Researcher: A tryptophan in a loop lies among the residues of this site on the target, a VRR-NUC domain-containing protein from Methylobacterium.

The target sequence is: MHRDVLRYLRLSLPHGFVIQHTPNKPRSAIQGTREKGLGAIKGWPDLAVYGPGPDGPGVWFAEIKAPGGHVSPEQREVHERLMDCGFAVRIVRSVDDMRKAVRDWRLPTNDMLIRDTSGRTA

The starting minibinder, 87 residues long, is: SRRELRLSLKEALELQLEENGENLREAFEMLRALKRRYEELERRGLEDSPEGRETKRMIGEWEDYIEYLQDQNLIVNFVIKRIESKV

The predicted pose of the binder on its target:
């Protein structure tokens, strides 16, 4: 799931986008960051993209959940704070959900750009 | 208040940047050590041994972690700037 969504974004977003994603963390790195109180933001979204949007540079967030997965209290709080700052946050349970979010956010996609050069069919 | 929540988010993000900086320094040191070990294994023709494959896998994991921290810093700085422009 997470890997499939990242593959979709990497292939679909034009050059110039930065994609934040949570990797498989090495064990020693996890130990240090998980046990600290301040300086770590519990509930930060799994996924974010940064790049040229319809109204200029922006950041868009997504939380990847398995079907039936729940948003934790920490995630809900961070999502609300980000939305109060004017950022979009979307819950994504499939690649199709991610595609819908990219469309709703009006982000440019390689599919859209290529379509005008090749996509005239009857 | 919403203003207070935005400013407290900014403070948390600034602390995250500090934490990321410490984690990046540690990760680069680990990656350097792993790459040095892998080069030694290559000189011995052992890159396809169990240890060689594991070392290469670990290098990839640490490289992915470094990229994540760097990307997170870019996004966190953008959010901080958005908060500053609203205040």
């Amino acid at each position: 799931m997470h890997r499939d969504v990242l593959r979709y974004l990497r292939l679909s977003l034009p050059h110039g986008f930065v994609i934040q994603h949570t990797p498989n963390k090495p064990r020693s790195a996890i130990q240090g960051t998980r046990e600290k109180g301040l300086g770590a933001i519990k509930g930060w979204p799994d996924l974010a993209v940064y790049g040229p949007g319809p109204d200029g540079p922006g950041v868009w967030f997504a939380e990847i959940k398995a079907p039936g997965g729940h948003v934790s209290p920490e995630q809900r709080e961070v999502h609300e704070r980000l939305m109060d700052c004017g950022f979009a946050v979307r819950i994504v349970r499939s690649v199709d959900d991610m595609r819908k979010a990219v469309r709703d956010w009006r982000l440019p996609t390689n599919d859209m750009l290529i379509r005008d050069t090749s996509g005239r069919t009857a | 208040s919403r203003r207070e929540l935005r400013l407290s988010l900014k403070e948390a993000l600034e602390l995250q940047l500090e934490e990321n900086g410490e984690n990046l320094r540690e990760a680069f040191e680990m990656l350097r050590a792993l790459k040095r070990r892998y080069e030694e294994l290559e000189r011995r023709g052992l890159e396809d041994s169990p240890e060689g494959r594991e070392t290469k896998r670990m290098i990839g994991e640490w490289e992915d972690y470094i990229e994540y921290l760097q990307d997170q810093n870019l996004i966190v700085n953008f959010v901080i700037k958005r908060i500053e422009s609203k205040v």

How do they meet?

Modeller: None of these binders has been made or assayed, so structures and binding effects alike are predictions. The binder's first helix lies against that tryptophan, Trp44, and target Ile41, Arg81 and Asp84. Its second runs from the target's Pro23 loop across strands bearing Ala48, Tyr50 and Phe61. Each variant is compared with the template, the best design so far.

Researcher: What comes of valine in place of Leu9 with methionine in place of Leu13, both in the first helix?

Modeller: A large loss is predicted. Position 9 still touches target Arg81, while Met13 keeps target Trp44 but exchanges Ile41 for Leu38. Binder Arg6 loses its salt bridge to target Asp84, and added packing elsewhere does not compensate. Either replacement could be responsible.

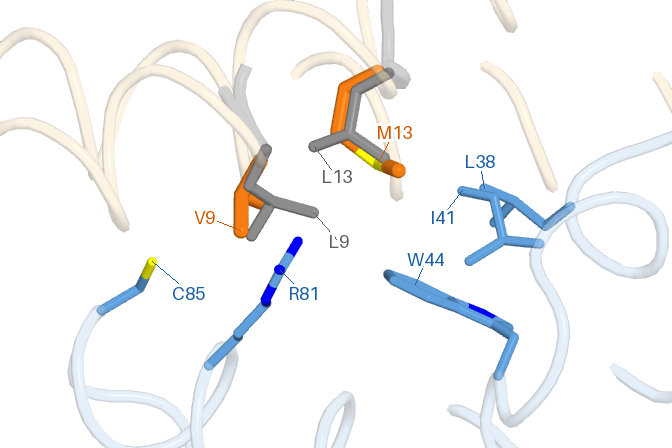
Valine in place of Leu9 and methionine in place of Leu13, with old side chains gray, new ones orange, and target residues including Ile41, Trp44 and Arg81 blue. The close-ups each come from a single predicted structure, whose polar contacts are dashed; some don't hold up in repeat predictions, and the text doesn't count them.

Researcher: And methionine in place of Ile75, in the second helix?

Modeller: It is predicted to be tolerated. The side chain keeps target Ala48 and Phe61, trading Gln20 and Tyr50 for Trp44 and Val59. Flexible methionine seems to find an equivalent hydrophobic fit, and the template keeps isoleucine.

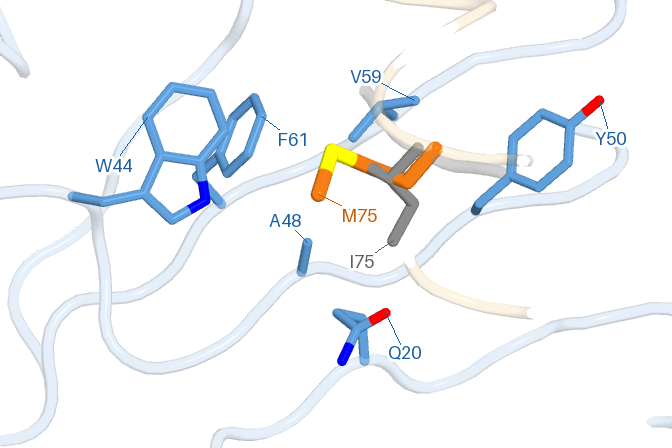
Methionine in place of Ile75, with target Trp44, Ala48, Val59 and Phe61.

Researcher: What about serine in place of Glu19, in the first helix?

Modeller: Predicted binding is essentially unchanged. Glutamate rests against target Lys36, whereas the short serine finds no lasting partner, which suggests that contact is worth little.

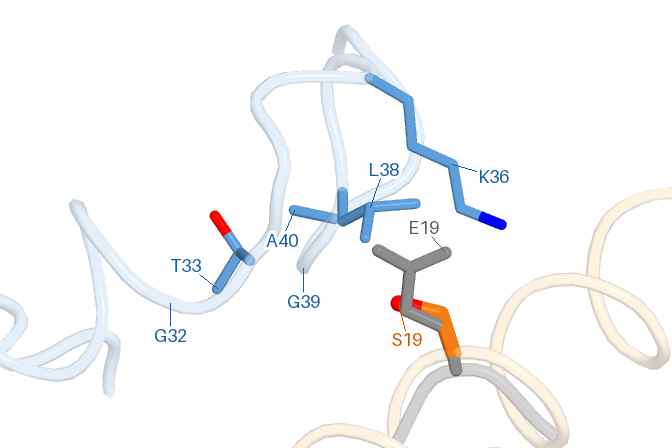
Serine in place of Glu19, with target Lys36, Gly39 and Ala40.

Researcher: Suppose the second helix takes tryptophan in place of both Asp71 and Val79?

Modeller: That is predicted to be severely damaging. Asp71 normally touches target Val18, and Val79 sits against target Phe61 and Phe87. With the tryptophans, the binder cannot be placed reliably. Their rings may be too bulky, though neither can be blamed individually.

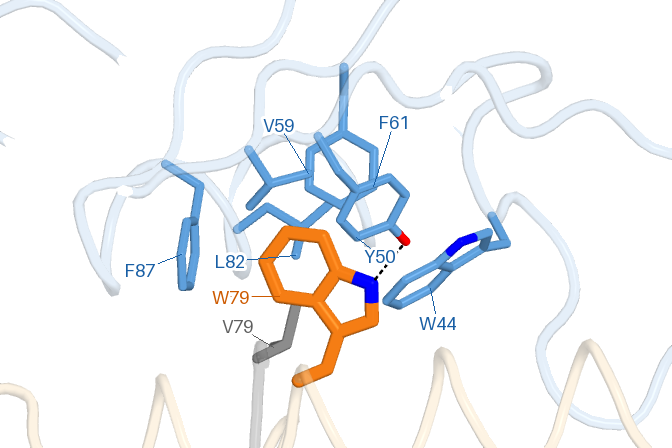
Tryptophan in place of Val79, with target Phe61, Leu82 and Phe87.

Researcher: How does leucine in place of Asp64 fare, on the same helix?

Modeller: The prediction is neutral. Neither side chain holds a contact with the target, so the added hydrophobic surface apparently goes unused.

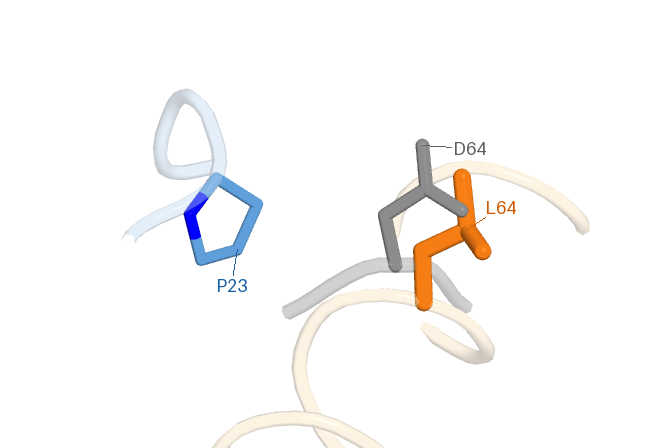
Leucine in place of Asp64, with target Pro23.

Researcher: And isoleucine in place of Tyr65 with aspartate in place of Ile75?

Modeller: The pair brings a large predicted loss, leaving no dependable bound arrangement. In the template, Tyr65 leans on target Pro26 and Ile75 covers target Ala48, Tyr50 and Phe61. Burying a charge on that nonpolar patch is a plausible cause, but losing the tyrosine ring may also matter.

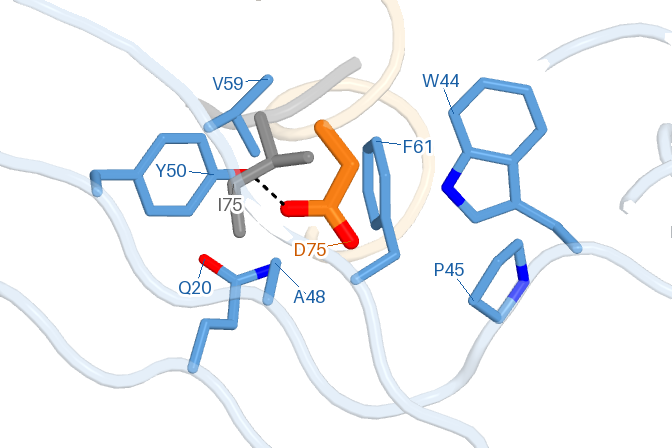
Aspartate in place of Ile75, with target Ala48, Tyr50 and Phe61.

Researcher: In the first helix, what of glutamate in place of Arg6 with glycine in place of Ala12?

Modeller: Together they are predicted to be tolerated. Position 6 gives up its salt bridge to target Asp84 but still touches Cys85, and Gly12 only grazes target Ile41, which alanine packs against. Binder Lys86 gains a hydrogen bond to the target's Asp84 backbone, perhaps offsetting this. Neither replacement is kept.

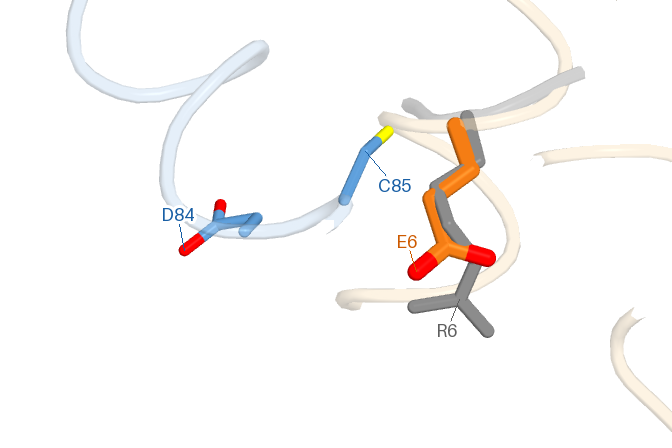
Glutamate in place of Arg6, with target Asp84 and Cys85.

Researcher: What about lysine in place of Arg2 with phenylalanine in place of Tyr68, one on each helix?

Modeller: No real change is predicted. Lysine preserves the positive charge and the salt bridge to target Asp84. Phenylalanine lies along target Gln20 through Pro23 as tyrosine does, adding Leu38, so the hydroxyl looks dispensable.

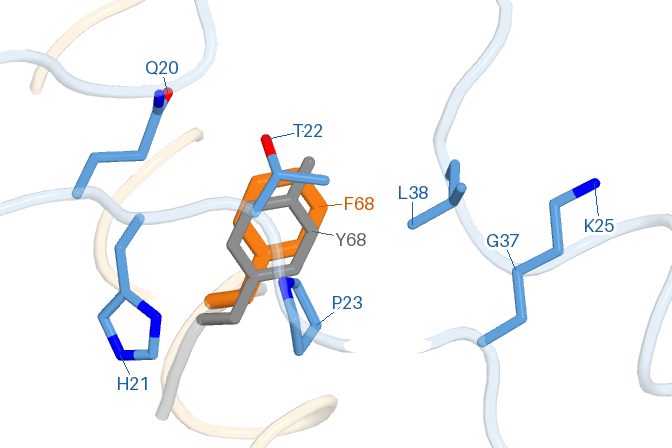
Phenylalanine in place of Tyr68, with target Gln20, His21, Thr22, Pro23 and Leu38.

Researcher: And valine in place of both Asp64 and Ile75?

Modeller: This is predicted to be advantageous, and the variant becomes the template. Val64 reaches target Pro23, where aspartate has no steady contact. Val75 keeps target Ala48 and Phe61 while releasing Gln20 and Tyr50, and binder Val79 now meets target Leu82. A smaller residue at 75 may let the helix settle better, although this variant alone cannot assign the credit.

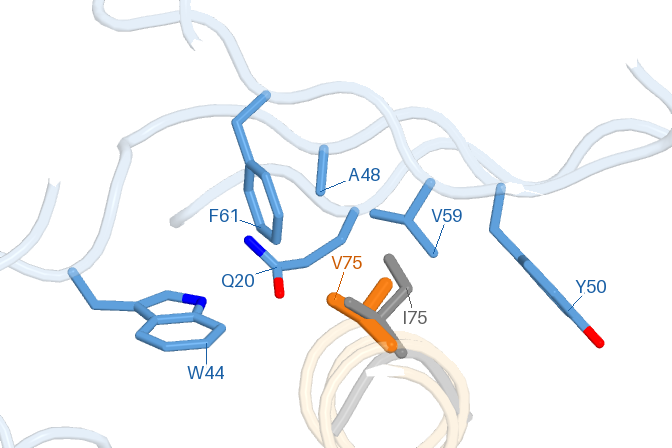
Valine in place of Ile75, with target Gln20, Ala48, Tyr50 and Phe61.

Researcher: What does phenylalanine in place of Leu9 do?

Modeller: It gives a predicted gain and is carried forward. Leucine touches only target Arg81, whereas the ring spans Arg81, Leu82 and Cys85, probably covering that helix more fully. Binder Gln16 also gains a hydrogen bond to the backbone of target Ile41, although binder Leu5 and Ser8 lose theirs to target Arg81.

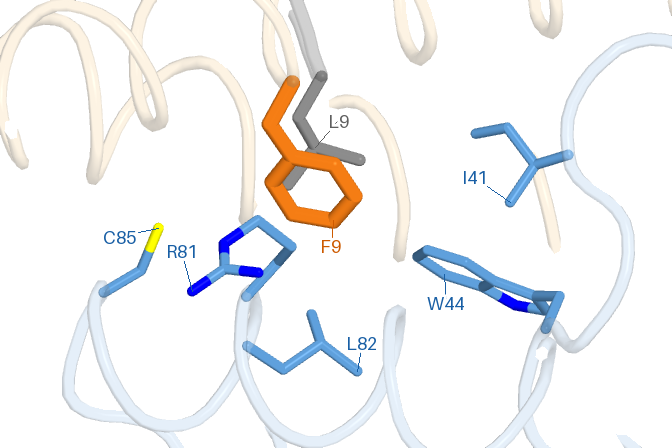
Phenylalanine in place of Leu9, with target Trp44, Arg81, Leu82 and Cys85.

Researcher: On that template, what about aspartate in place of Val64, restoring the starting residue?

Modeller: The reversal is predicted to be tolerated. Valine here only brushes target His21 and Pro23, and aspartate brushes Pro23; binder Val79 loses contact with target Phe61. The result points to Val75 as the likelier source of the two valines' gain. Val64 stays.

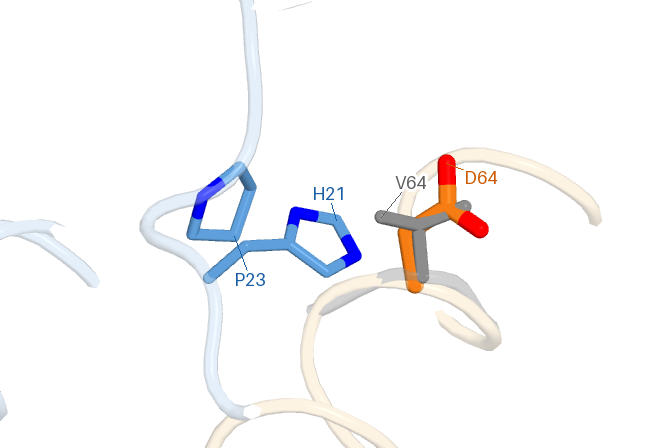
Aspartate in place of Val64, with target His21 and Pro23.

Researcher: And valine in place of Asn23, in the first helix?

Modeller: Predicted binding stays about level. Asparagine scarcely reaches target Arg34 and valine has no consistent partner, so little seems to be at stake there.

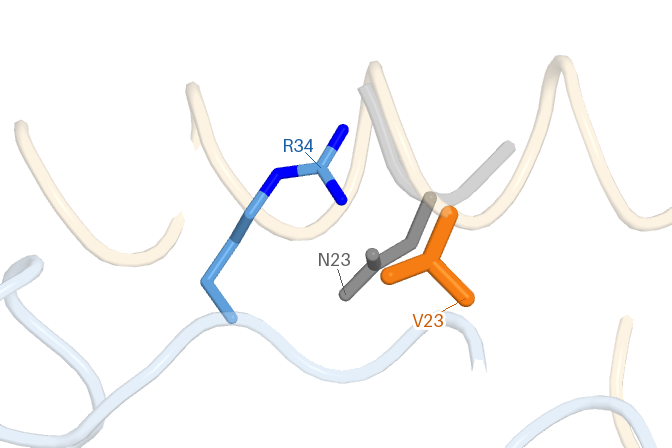
Valine in place of Asn23, with target Arg34.

Researcher: How does valine in place of Phe9 fare?

Modeller: It is predicted to be strongly damaging. Valine retains target Arg81 but loses Leu82 and Cys85. Binder Arg6 also loses its salt bridge to target Asp84, and binder Gln16 and Leu74 stop packing against target Ile41 and Val18, respectively. The short, branched side chain probably leaves a gap that unsettles both helices.

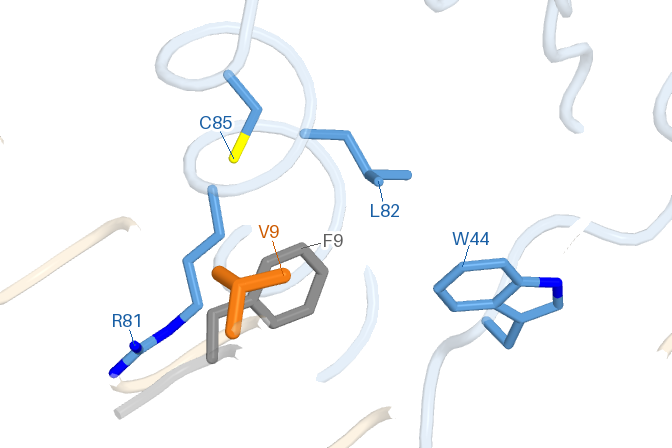
Valine in place of Phe9, with target Arg81, Leu82 and Cys85.

Researcher: What about methionine in place of Glu19?

Modeller: Neither gain nor loss is predicted. In this template, glutamate touches target Gly39 and hydrogen-bonds to the Ala40 backbone. Methionine lies against Ala40 instead, perhaps an even exchange, while binder Val79 loses contact with target Phe61.

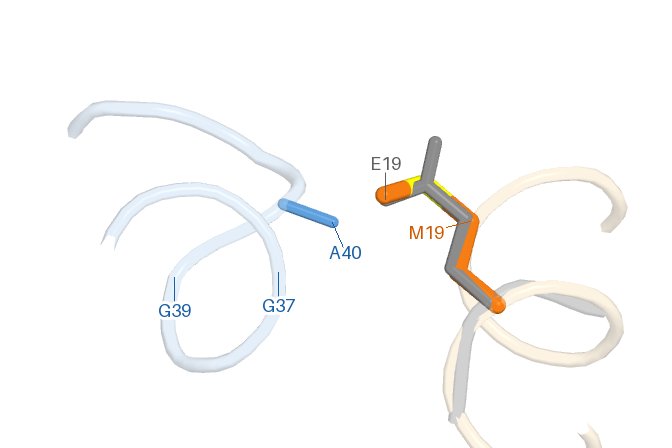
Methionine in place of Glu19, with target Gly37, Gly39 and Ala40.

Researcher: And leucine in place of Glu19?

Modeller: Leucine is predicted to be tolerated too. It likewise swaps the hydrogen bond for nonpolar contact with target Ala40. Taken with serine, this suggests the target loop is undemanding about position 19. Glutamate remains.

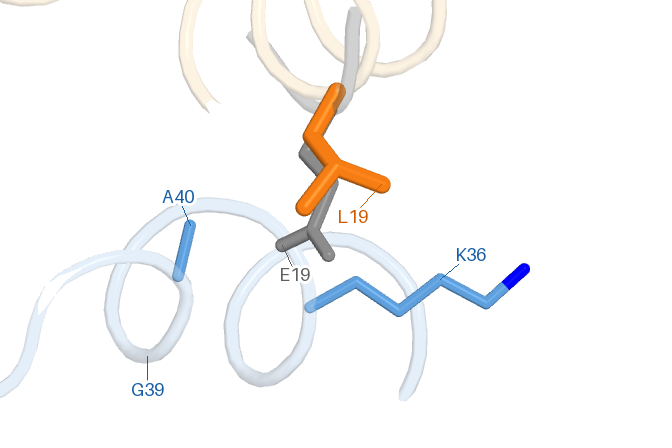
Leucine in place of Glu19, with target Lys36, Gly39 and Ala40.

Researcher: Near the end of the second helix, what does lysine in place of Arg82 do?

Modeller: The predicted effect is negligible. Arginine lies against target Cys85 and Phe87 and hydrogen-bonds to the Cys85 backbone. Lysine keeps only Phe87, while binder Trp62 picks up target Ser28. The hydrogen bond appears inessential.

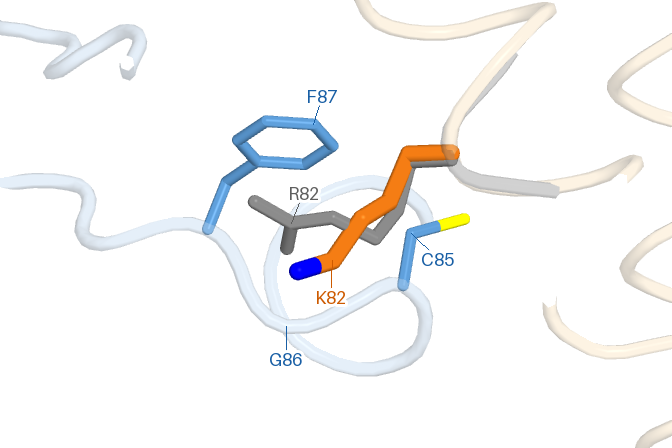
Lysine in place of Arg82, with target Cys85, Gly86 and Phe87.

Researcher: And glutamine in place of Arg82?

Modeller: Again the prediction is neutral, so arginine stays. Glutamine also keeps only target Phe87, with the same new contact between binder Trp62 and target Ser28. A positive charge seems unnecessary here.

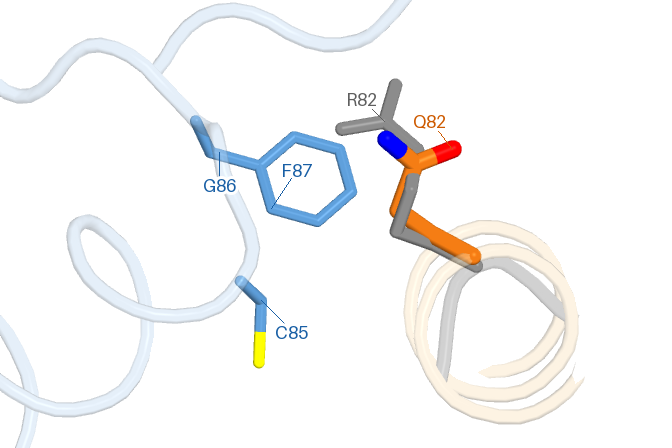
Glutamine in place of Arg82, with target Cys85, Gly86 and Phe87.

Researcher: Which design ranks highest overall?

Modeller: The one with phenylalanine in place of Leu9 and valine in place of both Asp64 and Ile75. It shows a large predicted gain over the start, and its interface is modelled with confidence.

Its sequence is: SRRELRLSFKEALELQLEENGENLREAFEMLRALKRRYEELERRGLEDSPEGRETKRMIGEWEVYIEYLQDQNLVVNFVIKRIESKV

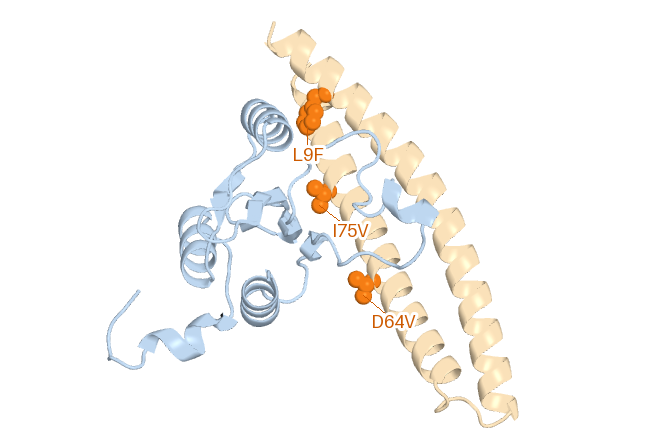
The whole final complex, with the target pale blue, the binder pale orange and side chains that differ from the start as orange spheres.

Researcher: What does this target want from a binder?

Modeller: The predictions favor two helices with well-sized hydrophobic side chains. On the first, they favor phenylalanine at position 9, spanning target Arg81, Leu82 and Cys85, over leucine or valine. On the second, they favor a nonpolar residue at 75 against target Ala48 and Phe61, with valine probably ahead of isoleucine or methionine.

Around these, binder Leu13 meets target Ile41 and Trp44, an aromatic ring at binder position 68 follows target Gln20 through Pro23, and binder Phe78 and Val79 together cover target Tyr50, Phe61 and Phe87, though their individual contributions are not isolated. Binder positions 19, 23, 64 and 82 accept every replacement tried, and the Arg6 salt bridge looks optional.

The predictions argue against valine at 9 and, less certainly because the evidence comes from paired replacements, against a negative charge at 75 or tryptophans at 71 and 79.